Design review of a nanobody against a HicB family antitoxin

The target is a HicB family antitoxin from a type II toxin-antitoxin system in Bacteroidia, and its sequence here may cover just one domain.

Target sequence: MKVIEAVIERAKDGTYSVYCRNEPFSGMGDTPESAKTNMIEAMQFHKEGCIEDGKEYPTFLDNEFEIG

Starting nanobody, a VHH of 126 residues: QVQLQESGGGLVQAGGSLRLSCAASGNISRIFIRGWYRQAPGKERELVASIFRGGSTIYADSVKGRFTISRDNAKNTVYLQMNSLKPEDTAVYYCAAVAFDSDSPYYDYRGAEAYWGQGTQVTVSS

Predicted starting complex, target first:
């Protein structure tokens, strides 16, 4: 199980952003939890698009991982 | 590869309502996020509301309870229902879309690359 380190920040507009420290993913949401959930959805969407186009994507997306 | 066309802006009295529309065309299957931003003169462009491919929504605090983002997938159109309008809501409203990019998977688009519409003016008179 790989743990993806992330930072959650609250923006001036009251929404939340999540940024991965060592991976090129981010997300946003109305709560810290929804920001993470939305980022995981974005990661899945990215993997799907890369597969469709025959492009490489970060290998952790092929395995179980947690956002920490 | 994505084109966005906004409509529905105009002049309205405080307390009134408007509904903005944003029709998308082109490679729309690759869109992950659509949303609305606004920019008043002399101010930075700010997030208003976003809707994700999976249906999740996000609103800036300044519009929660008053604005509703929704979509009609059959028409490839996103809507912003704006109720209880205030003079502070006066701005150019922009539709934005973030699409798949194999090289740039950033989906917090406050500063990320996005496709943008031309903008539609909303003016709320007191």
């Amino acid at each position: 199980m790989k743990v993806i380190e992330a930072v959650i920040e609250r923006a001036k507009d009251g929404t939340y952003s999540v940024y991965c420290r060592n991976e090129p993913f981010s997300g946003m949401g109305d709560t810290p939890e929804s920001a993470k959930t939305n980022m995981i959805e974005a990661m899945q969407f990215h993997k799907e698009g890369c597969i469709e186009d025959g492009k490489e994507y970060p290998t952790f997306l092929d395995n179980e991982f947690e956002i920490g | 590869q994505v084109q966005l066309q906004e409509s529905g802006g105009g002049l309205v009295q405080a307390g009134g309502s408007l509904r903005l529309s944003c029709a998308a065309s082109g490679n729309i299957s690759r869109i992950f996020i659509r949303g609305w931003y606004r920019q008043a003169p002399g101010k930075e462009r700010e997030l208003v509301a976003s809707i994700f491919r999976g249906g999740s929504t996000i609103y800036a605090d300044s519009v929660k309870g008053r604005f509703t983002i929704s979509r009609d997938n059959a028409k490839n159109t996103v809507y912003l229902q704006m109720n209880s309008l205030k003079p502070e809501d006066t701005a150019v409203y922009y539709c934005a879309a973030v699409a798949f990019d194999s090289d740039s998977p950033y989906y917090d688009y406050r500063g990320a690359e996005a496709y943008w519409g031309q903008g539609t003016q909303v003016t709320v008179s007191s």

The site spans two surfaces of the target. Strands and loops present R10, D13, T15, S17, Y19 and the stretch from P24 to D30, while a helical face runs from N38 past F45 to the acidic E52 and D53. Numbering is sequential along each chain and follows no antibody scheme. Every structure and outcome here reflects a model's prediction of the interface, not a laboratory measurement. Each candidate is made from the working design, initially the starting nanobody, and compared with it.

With F52D in place in CDR2, the target is predicted to be engaged far worse than by the working design. The phenylalanine rests against target N38, whereas the variant cannot be placed with confidence. Replacing an aromatic ring with a negative charge near target E41 may be the cause. The swap is dropped.

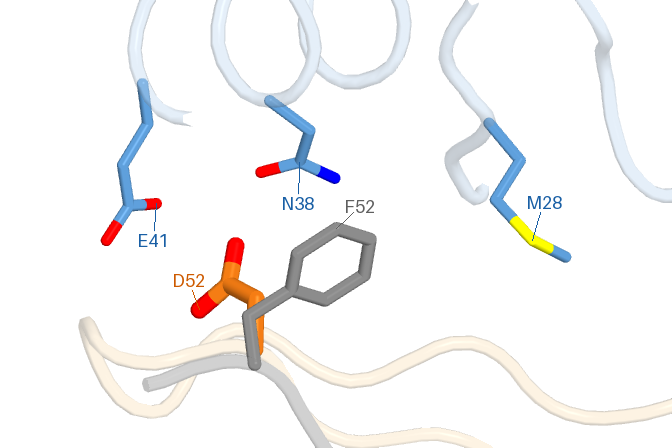
F52D is laid onto the earlier pose near target M28, N38 and E41, with the old side chain gray, the new one orange and target residues blue. Each close-up shows one of several predicted models, with close polar atoms joined by dashes; a bond that most other predictions lack is treated as absent in the text.

The variant combining I31Y in CDR1 with R110L in CDR3 looks like a far worse binder in the model and is discarded. Binder I31 only grazes target F45, but R110 forms a salt bridge with target D13 and hydrogen bonds to T15 and S17. No reliable pose emerges for the variant. Leucine cannot supply those polar interactions, making it the likelier culprit, though neither swap is tested alone.

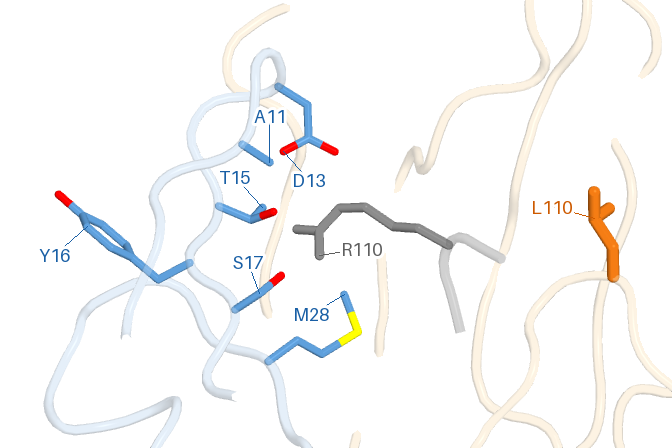
R110L is laid onto the earlier pose near target D13, T15 and S17.

Y106F in CDR3 is flagged as a possible neutral change in predicted affinity. The tyrosine lies against target P24, and the phenylalanine touches both P24 and F25. The ring seems sufficient for this nonpolar contact, but removing the hydroxyl brings no benefit, so tyrosine stays.

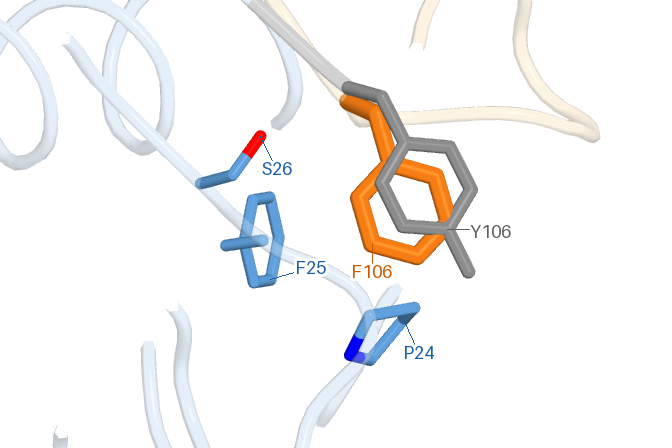
Y106F is shown beside target P24, F25 and S26.

The candidate carrying V98I and S102P, both in CDR3, is expected to bind about as tightly as the working design. Neither side chain at position 98 keeps steady contact with the target, and proline at 102 meets target K55 as serine does. The contacts are unchanged, and the pair is not adopted.

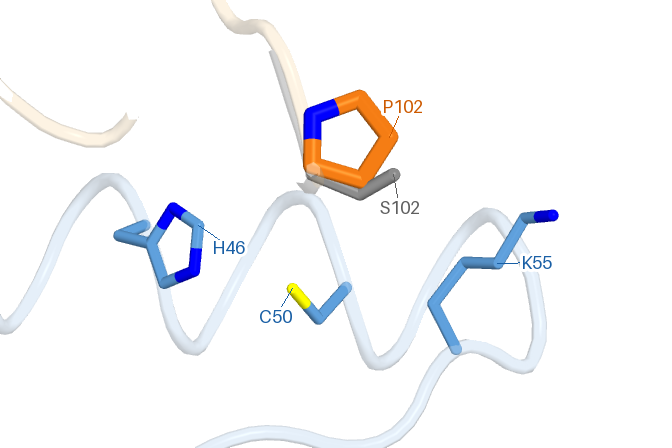
S102P is shown with target H46, C50 and K55.

When R30V in CDR1 is set against the working design, its computed binding is far inferior. The arginine makes salt bridges to target E52 and D53, and with valine the model finds no dependable placement. A short, uncharged side chain cannot pair with that acidic patch, which suggests that the arginine helps anchor the nanobody. It is retained.

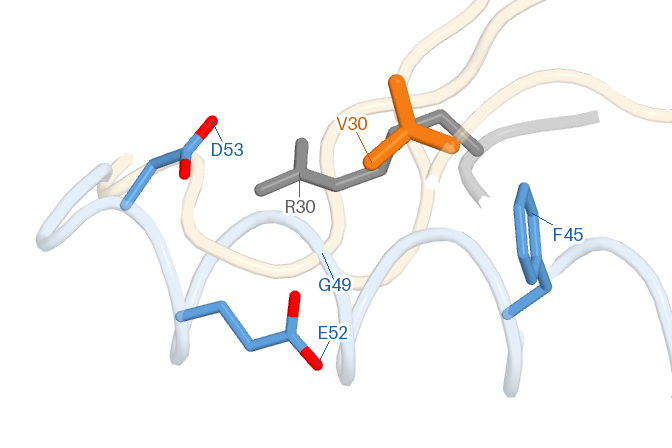
R30V is laid onto the earlier pose near target F45, G49, E52 and D53.

With I58Q in CDR2, the modelled target is engaged about as well as before. Isoleucine covers target T15, M28, G29 and D30, while glutamine keeps only M28 and G29. Elsewhere, binder I33 reaches target M28 and binder Y107 gains a hydrogen bond to target H46, but binder R110 loses its bond to target T15. These shifts may offset each other, and the swap is left behind.

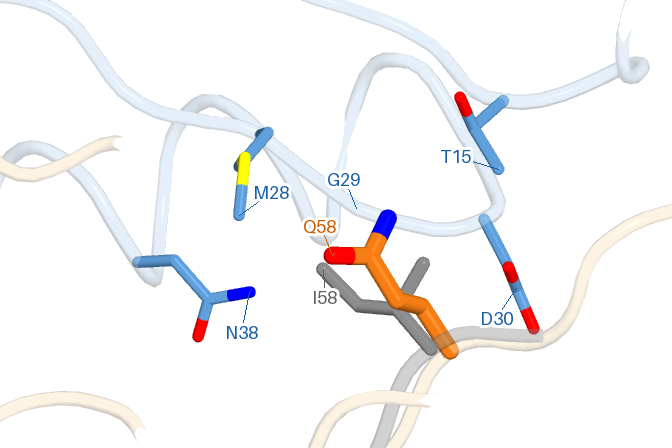
I58Q is shown with target T15, M28, G29 and D30.

The F32V variant in CDR1 looks like neither a better nor a worse binder in the prediction. Phenylalanine spans E41, A42 and F45 on the target helix, whereas valine reaches only F45. The salt bridge from binder R53 to target E48 also disappears. Neither that bridge nor the full ring appears essential, though the working design keeps F32.

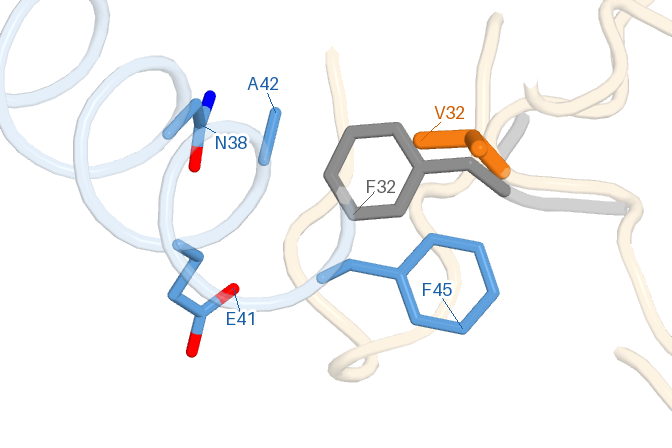
F32V is shown against target N38, E41, A42 and F45.

Y109F and G111T together in CDR3 are flagged for a possible gain in predicted affinity. Position 109 only brushes target M28 with either ring. Glycine at 111 has no lasting contact, but threonine sits against target Y19 and hydrogen bonds to S26. Binder Y107 and D108 also gain hydrogen bonds, to target H46 and S26 respectively. Threonine's methyl and hydroxyl plausibly suit this mixed aromatic and polar patch, although the effects of the swaps cannot be separated. Both enter the working design.

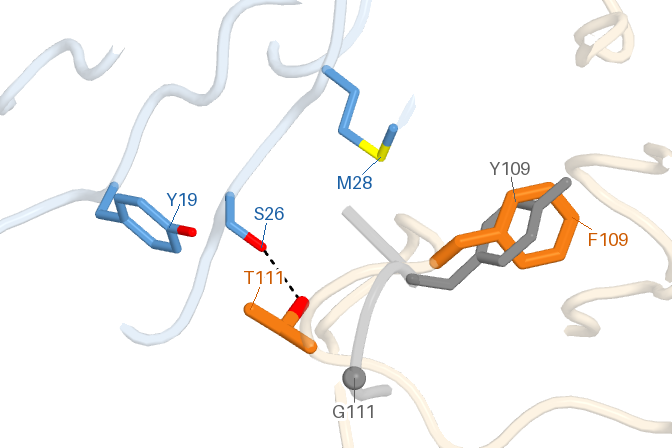
G111T and Y109F are shown near target Y19, S26 and M28, with the old binder laid onto the new pose.

The I58T candidate is predicted to bind more tightly than this working design. Isoleucine here touches target T15, M28 and G29, while threonine touches M28, G29 and D30. Binder L47, in the framework, and F52 now reach target M28, and binder R110 bonds to the backbone of target Y16. A smaller side chain that is still branched may let its neighbours settle around the methionine. The swap is carried forward.

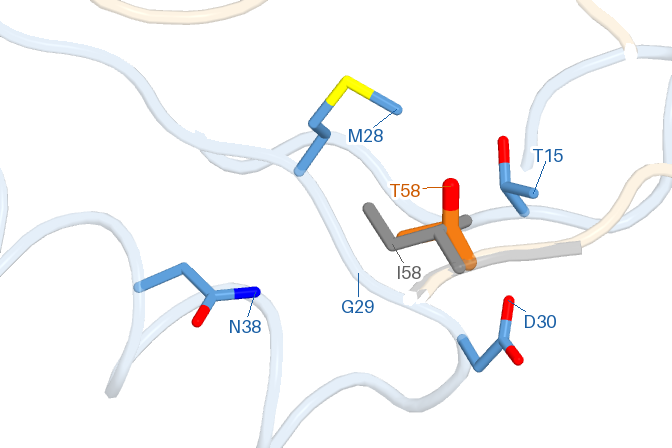
I58T is shown with target T15, M28, G29 and D30.

Set against the working design, D101N in CDR3 is indistinguishable in computed binding. Aspartate and asparagine alike make only glancing contact with target H46, so the charge seems to matter little here. Aspartate remains.

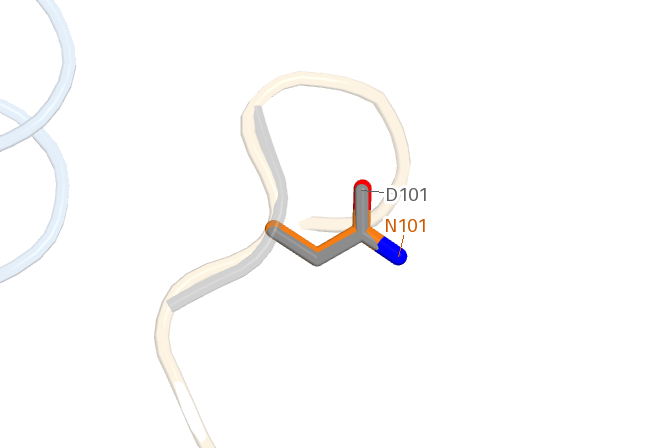
D101N is shown with no target residue close enough to draw.

With Y59F in CDR2, the target is expected to be engaged about equally well. This position hydrogen bonds to target D30 through its backbone, which phenylalanine does too. That probably explains why the side-chain hydroxyl is not missed. The working design is unchanged.

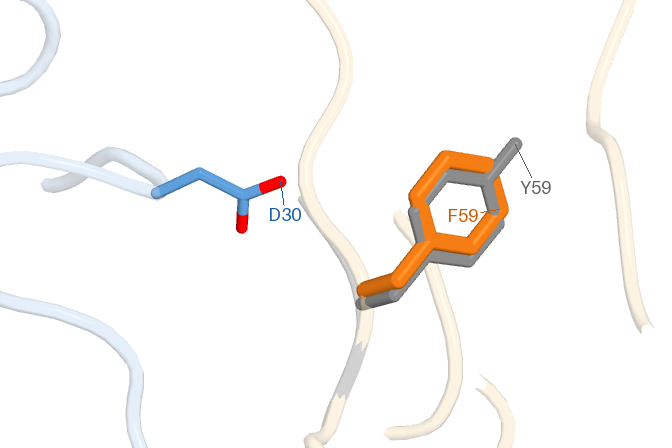
Y59F is shown beside target D30.

The T58S variant looks neither stronger nor weaker as a modelled binder. Without threonine's methyl, position 58 loses target M28 but keeps G29 and forms a hydrogen bond to D30. Binder A60 also comes against target D13. The new contacts may compensate for the lost packing, and threonine stays.

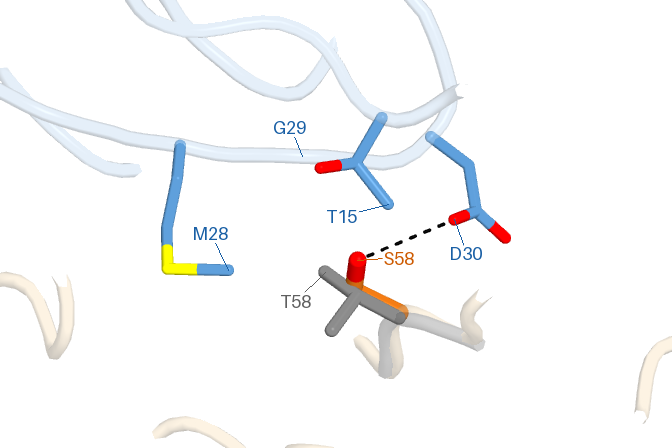
T58S is shown with target T15, M28, G29 and D30.

D108Y in CDR3 is flagged for a possible loss of predicted affinity. Aspartate hydrogen bonds to target S26 and lies over G27 and M28. Tyrosine spreads further, onto target S17 and Y19, and bonds to S17 instead. Meanwhile, binder T111 loses its bond to target S26, and binder R110 its bond to the target Y16 backbone. The larger ring seems to add surface at the expense of the surrounding polar network, and it is rejected.

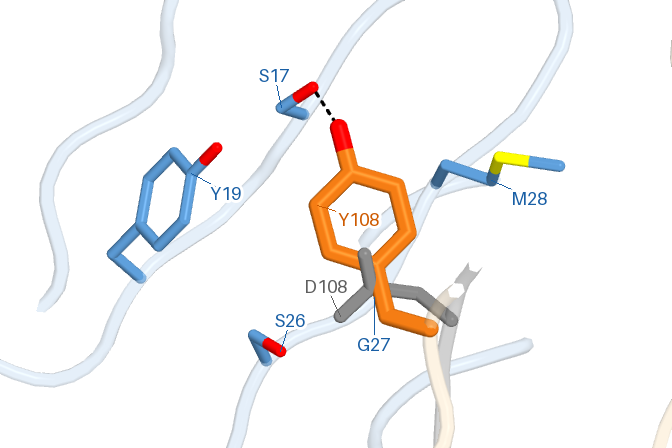
D108Y is shown over target S17, Y19, S26, G27 and M28.

The F109P candidate is expected to bind less tightly than the working design. Proline sits more fully against target M28 than phenylalanine does, yet binder L47 loses that methionine, binder Y106 loses target F25, and binder D108 loses its bond to target S26. Proline's restricted backbone may distort CDR3, so phenylalanine is kept.

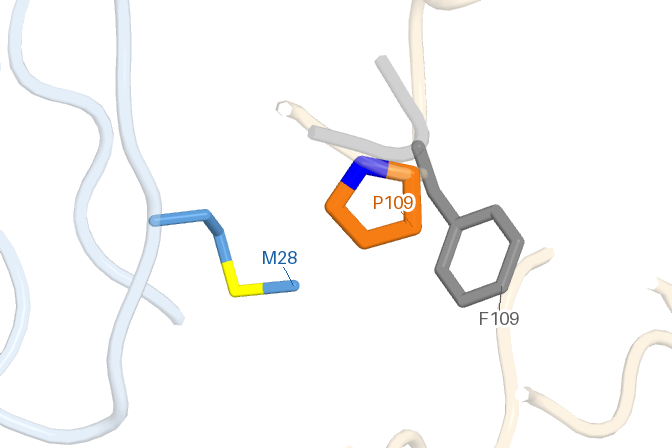
F109P is shown beside target M28.

When I33V in CDR1 is compared with the working design, its computed binding is superior. Neither residue holds a steady contact with the target. Elsewhere, binder Y106 gains contact with target S26, while binder R110 gives up its bond to the target Y16 backbone. The contacts do not clearly explain the gain, which may be indirect. V33 joins the working design.

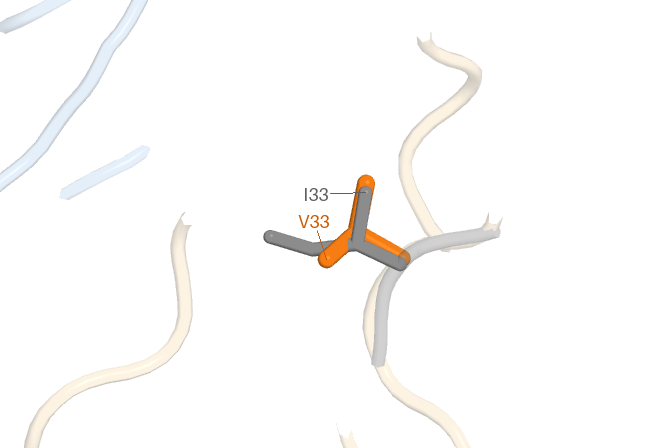
I33V is shown with no target residue near enough to draw.

With S29T in CDR1 and D108Y in CDR3, predicted engagement is worse than for the working design. Position 29 loses its faint touch on target F45. Tyrosine at 108 hydrogen bonds to target S17 and Y19 in place of S26, while binder Y106 loses target F25 and S26, and binder T111 loses target Y19. This resembles the result for D108Y alone, although S29T may contribute. Neither is kept.

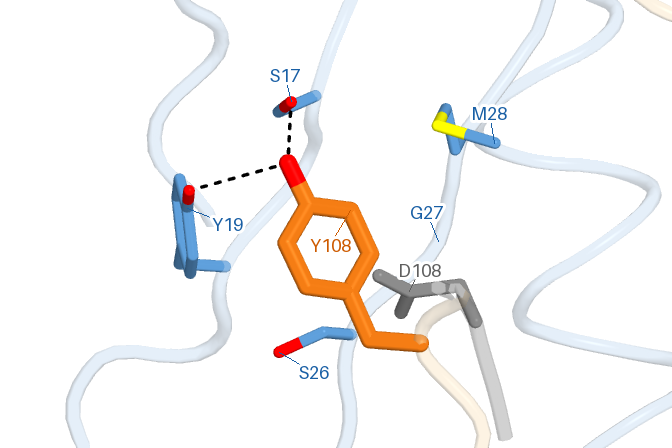
D108Y is shown among target S17, Y19, S26, G27 and M28.

The F52V variant looks like an equivalent binder in the model. Valine keeps target N38 but gives up M28, which binder T58 also leaves as it gains target T15. Binder R30 adds a bond to the target G49 backbone. Since valine is tolerated where aspartate was not, albeit in an earlier design, nonpolar character may matter more than size. Phenylalanine stays.

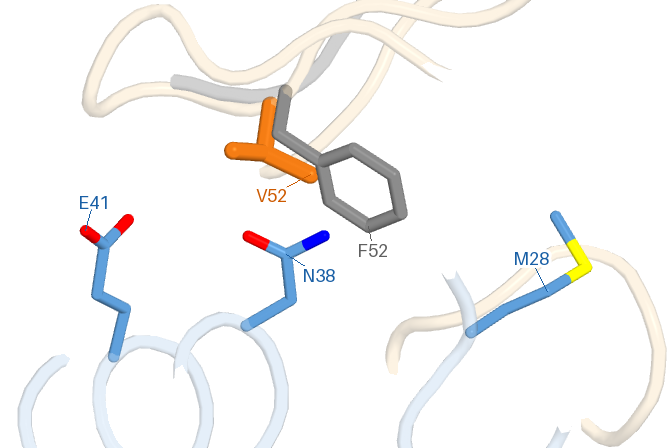
F52V is shown with target M28, N38 and E41.

T58H with S102Y is flagged for a possible drop in predicted affinity. Histidine extends position 58 from target M28 and G29 to T15 and D30, with a hydrogen bond to T15. Tyrosine at 102 keeps target K55 and adds C50 and a bond to the E56 backbone. However, binder Y106 loses target S26, and binder R110 loses target M28. The added bulk may shift CDR3, but neither swap can be blamed alone, and both are dropped.

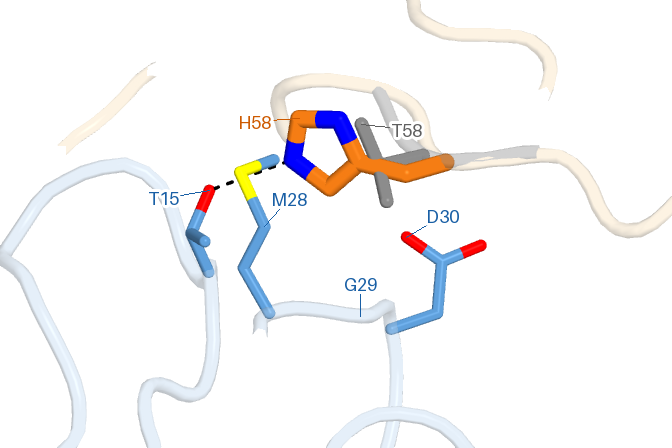
T58H is shown with target T15, M28, G29 and D30.

The candidate with S102R and D108G is predicted to bind far less tightly than the working design. Arginine touches target K55 as serine does, but brings a like charge close to it. Glycine at 108 gives up the bond to target S26 and the packing over G27 and M28, and binder T111 loses its hold on target Y19 and S26. Repulsion and a loosened loop could both contribute. The pair is rejected.

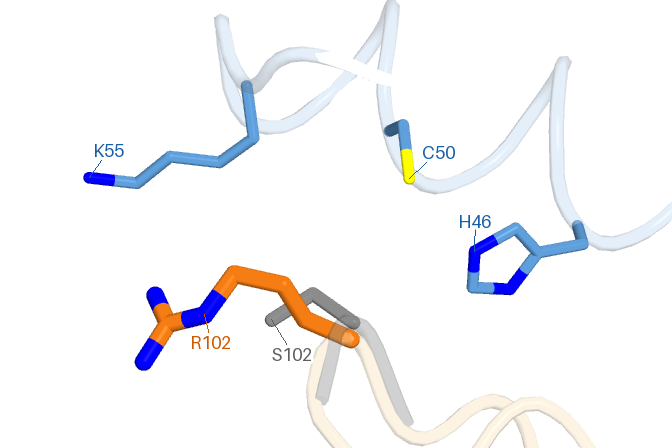
S102R is shown with target H46, C50 and K55.

The best design overall carries I33V, I58T, Y109F and G111T. It is predicted to bind far better than the starting nanobody, and its interface is modelled with confidence.

Final sequence: QVQLQESGGGLVQAGGSLRLSCAASGNISRIFVRGWYRQAPGKERELVASIFRGGSTTYADSVKGRFTISRDNAKNTVYLQMNSLKPEDTAVYYCAAVAFDSDSPYYDFRTAEAYWGQGTQVTVSS

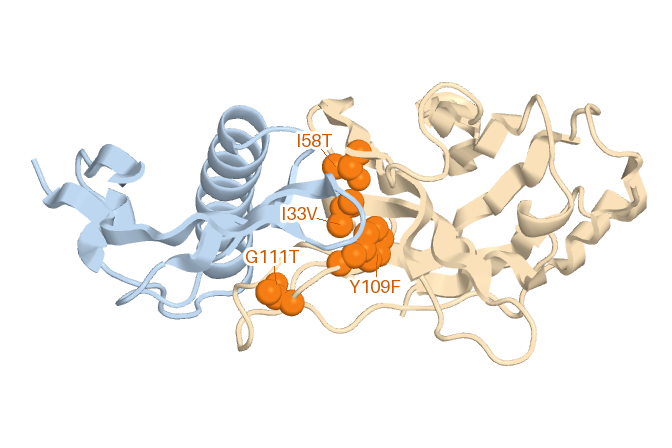
The whole final complex is shown with the target pale blue, the binder pale orange and the side chains that differ from the start as orange spheres.

The predictions favor a binder that matches the target's charges on both surfaces. Arginine at binder position 30 pairs with target E52 and D53, and arginine at 110 with target D13, though the latter is tested only in a double swap. Framework D61 pairs with target R10, and binder F100, P105 and Y107 cover the region around target F45 and H46, but these positions are never varied. A nonpolar side chain suits position 52, valine suffices at 32, and either tyrosine or phenylalanine serves at 106.

Along the target's strands, the predictions favor compact side chains: aspartate at binder position 108 and threonine at 111 bonding to target S26, the threonine introduced alongside F109, and threonine or serine at 58 over target G29. Valine is preferred to isoleucine at 33 despite making no steady contact. They disfavor removing the anchoring arginines, an acid at 52, tyrosine at 108 and proline at 109. Paired swaps also cast doubt on glycine at 108, histidine at 58, and arginine or tyrosine at 102. A side chain that touches more of this target can still weaken predicted binding, so each swap is best judged together with the contacts its neighbours keep or lose.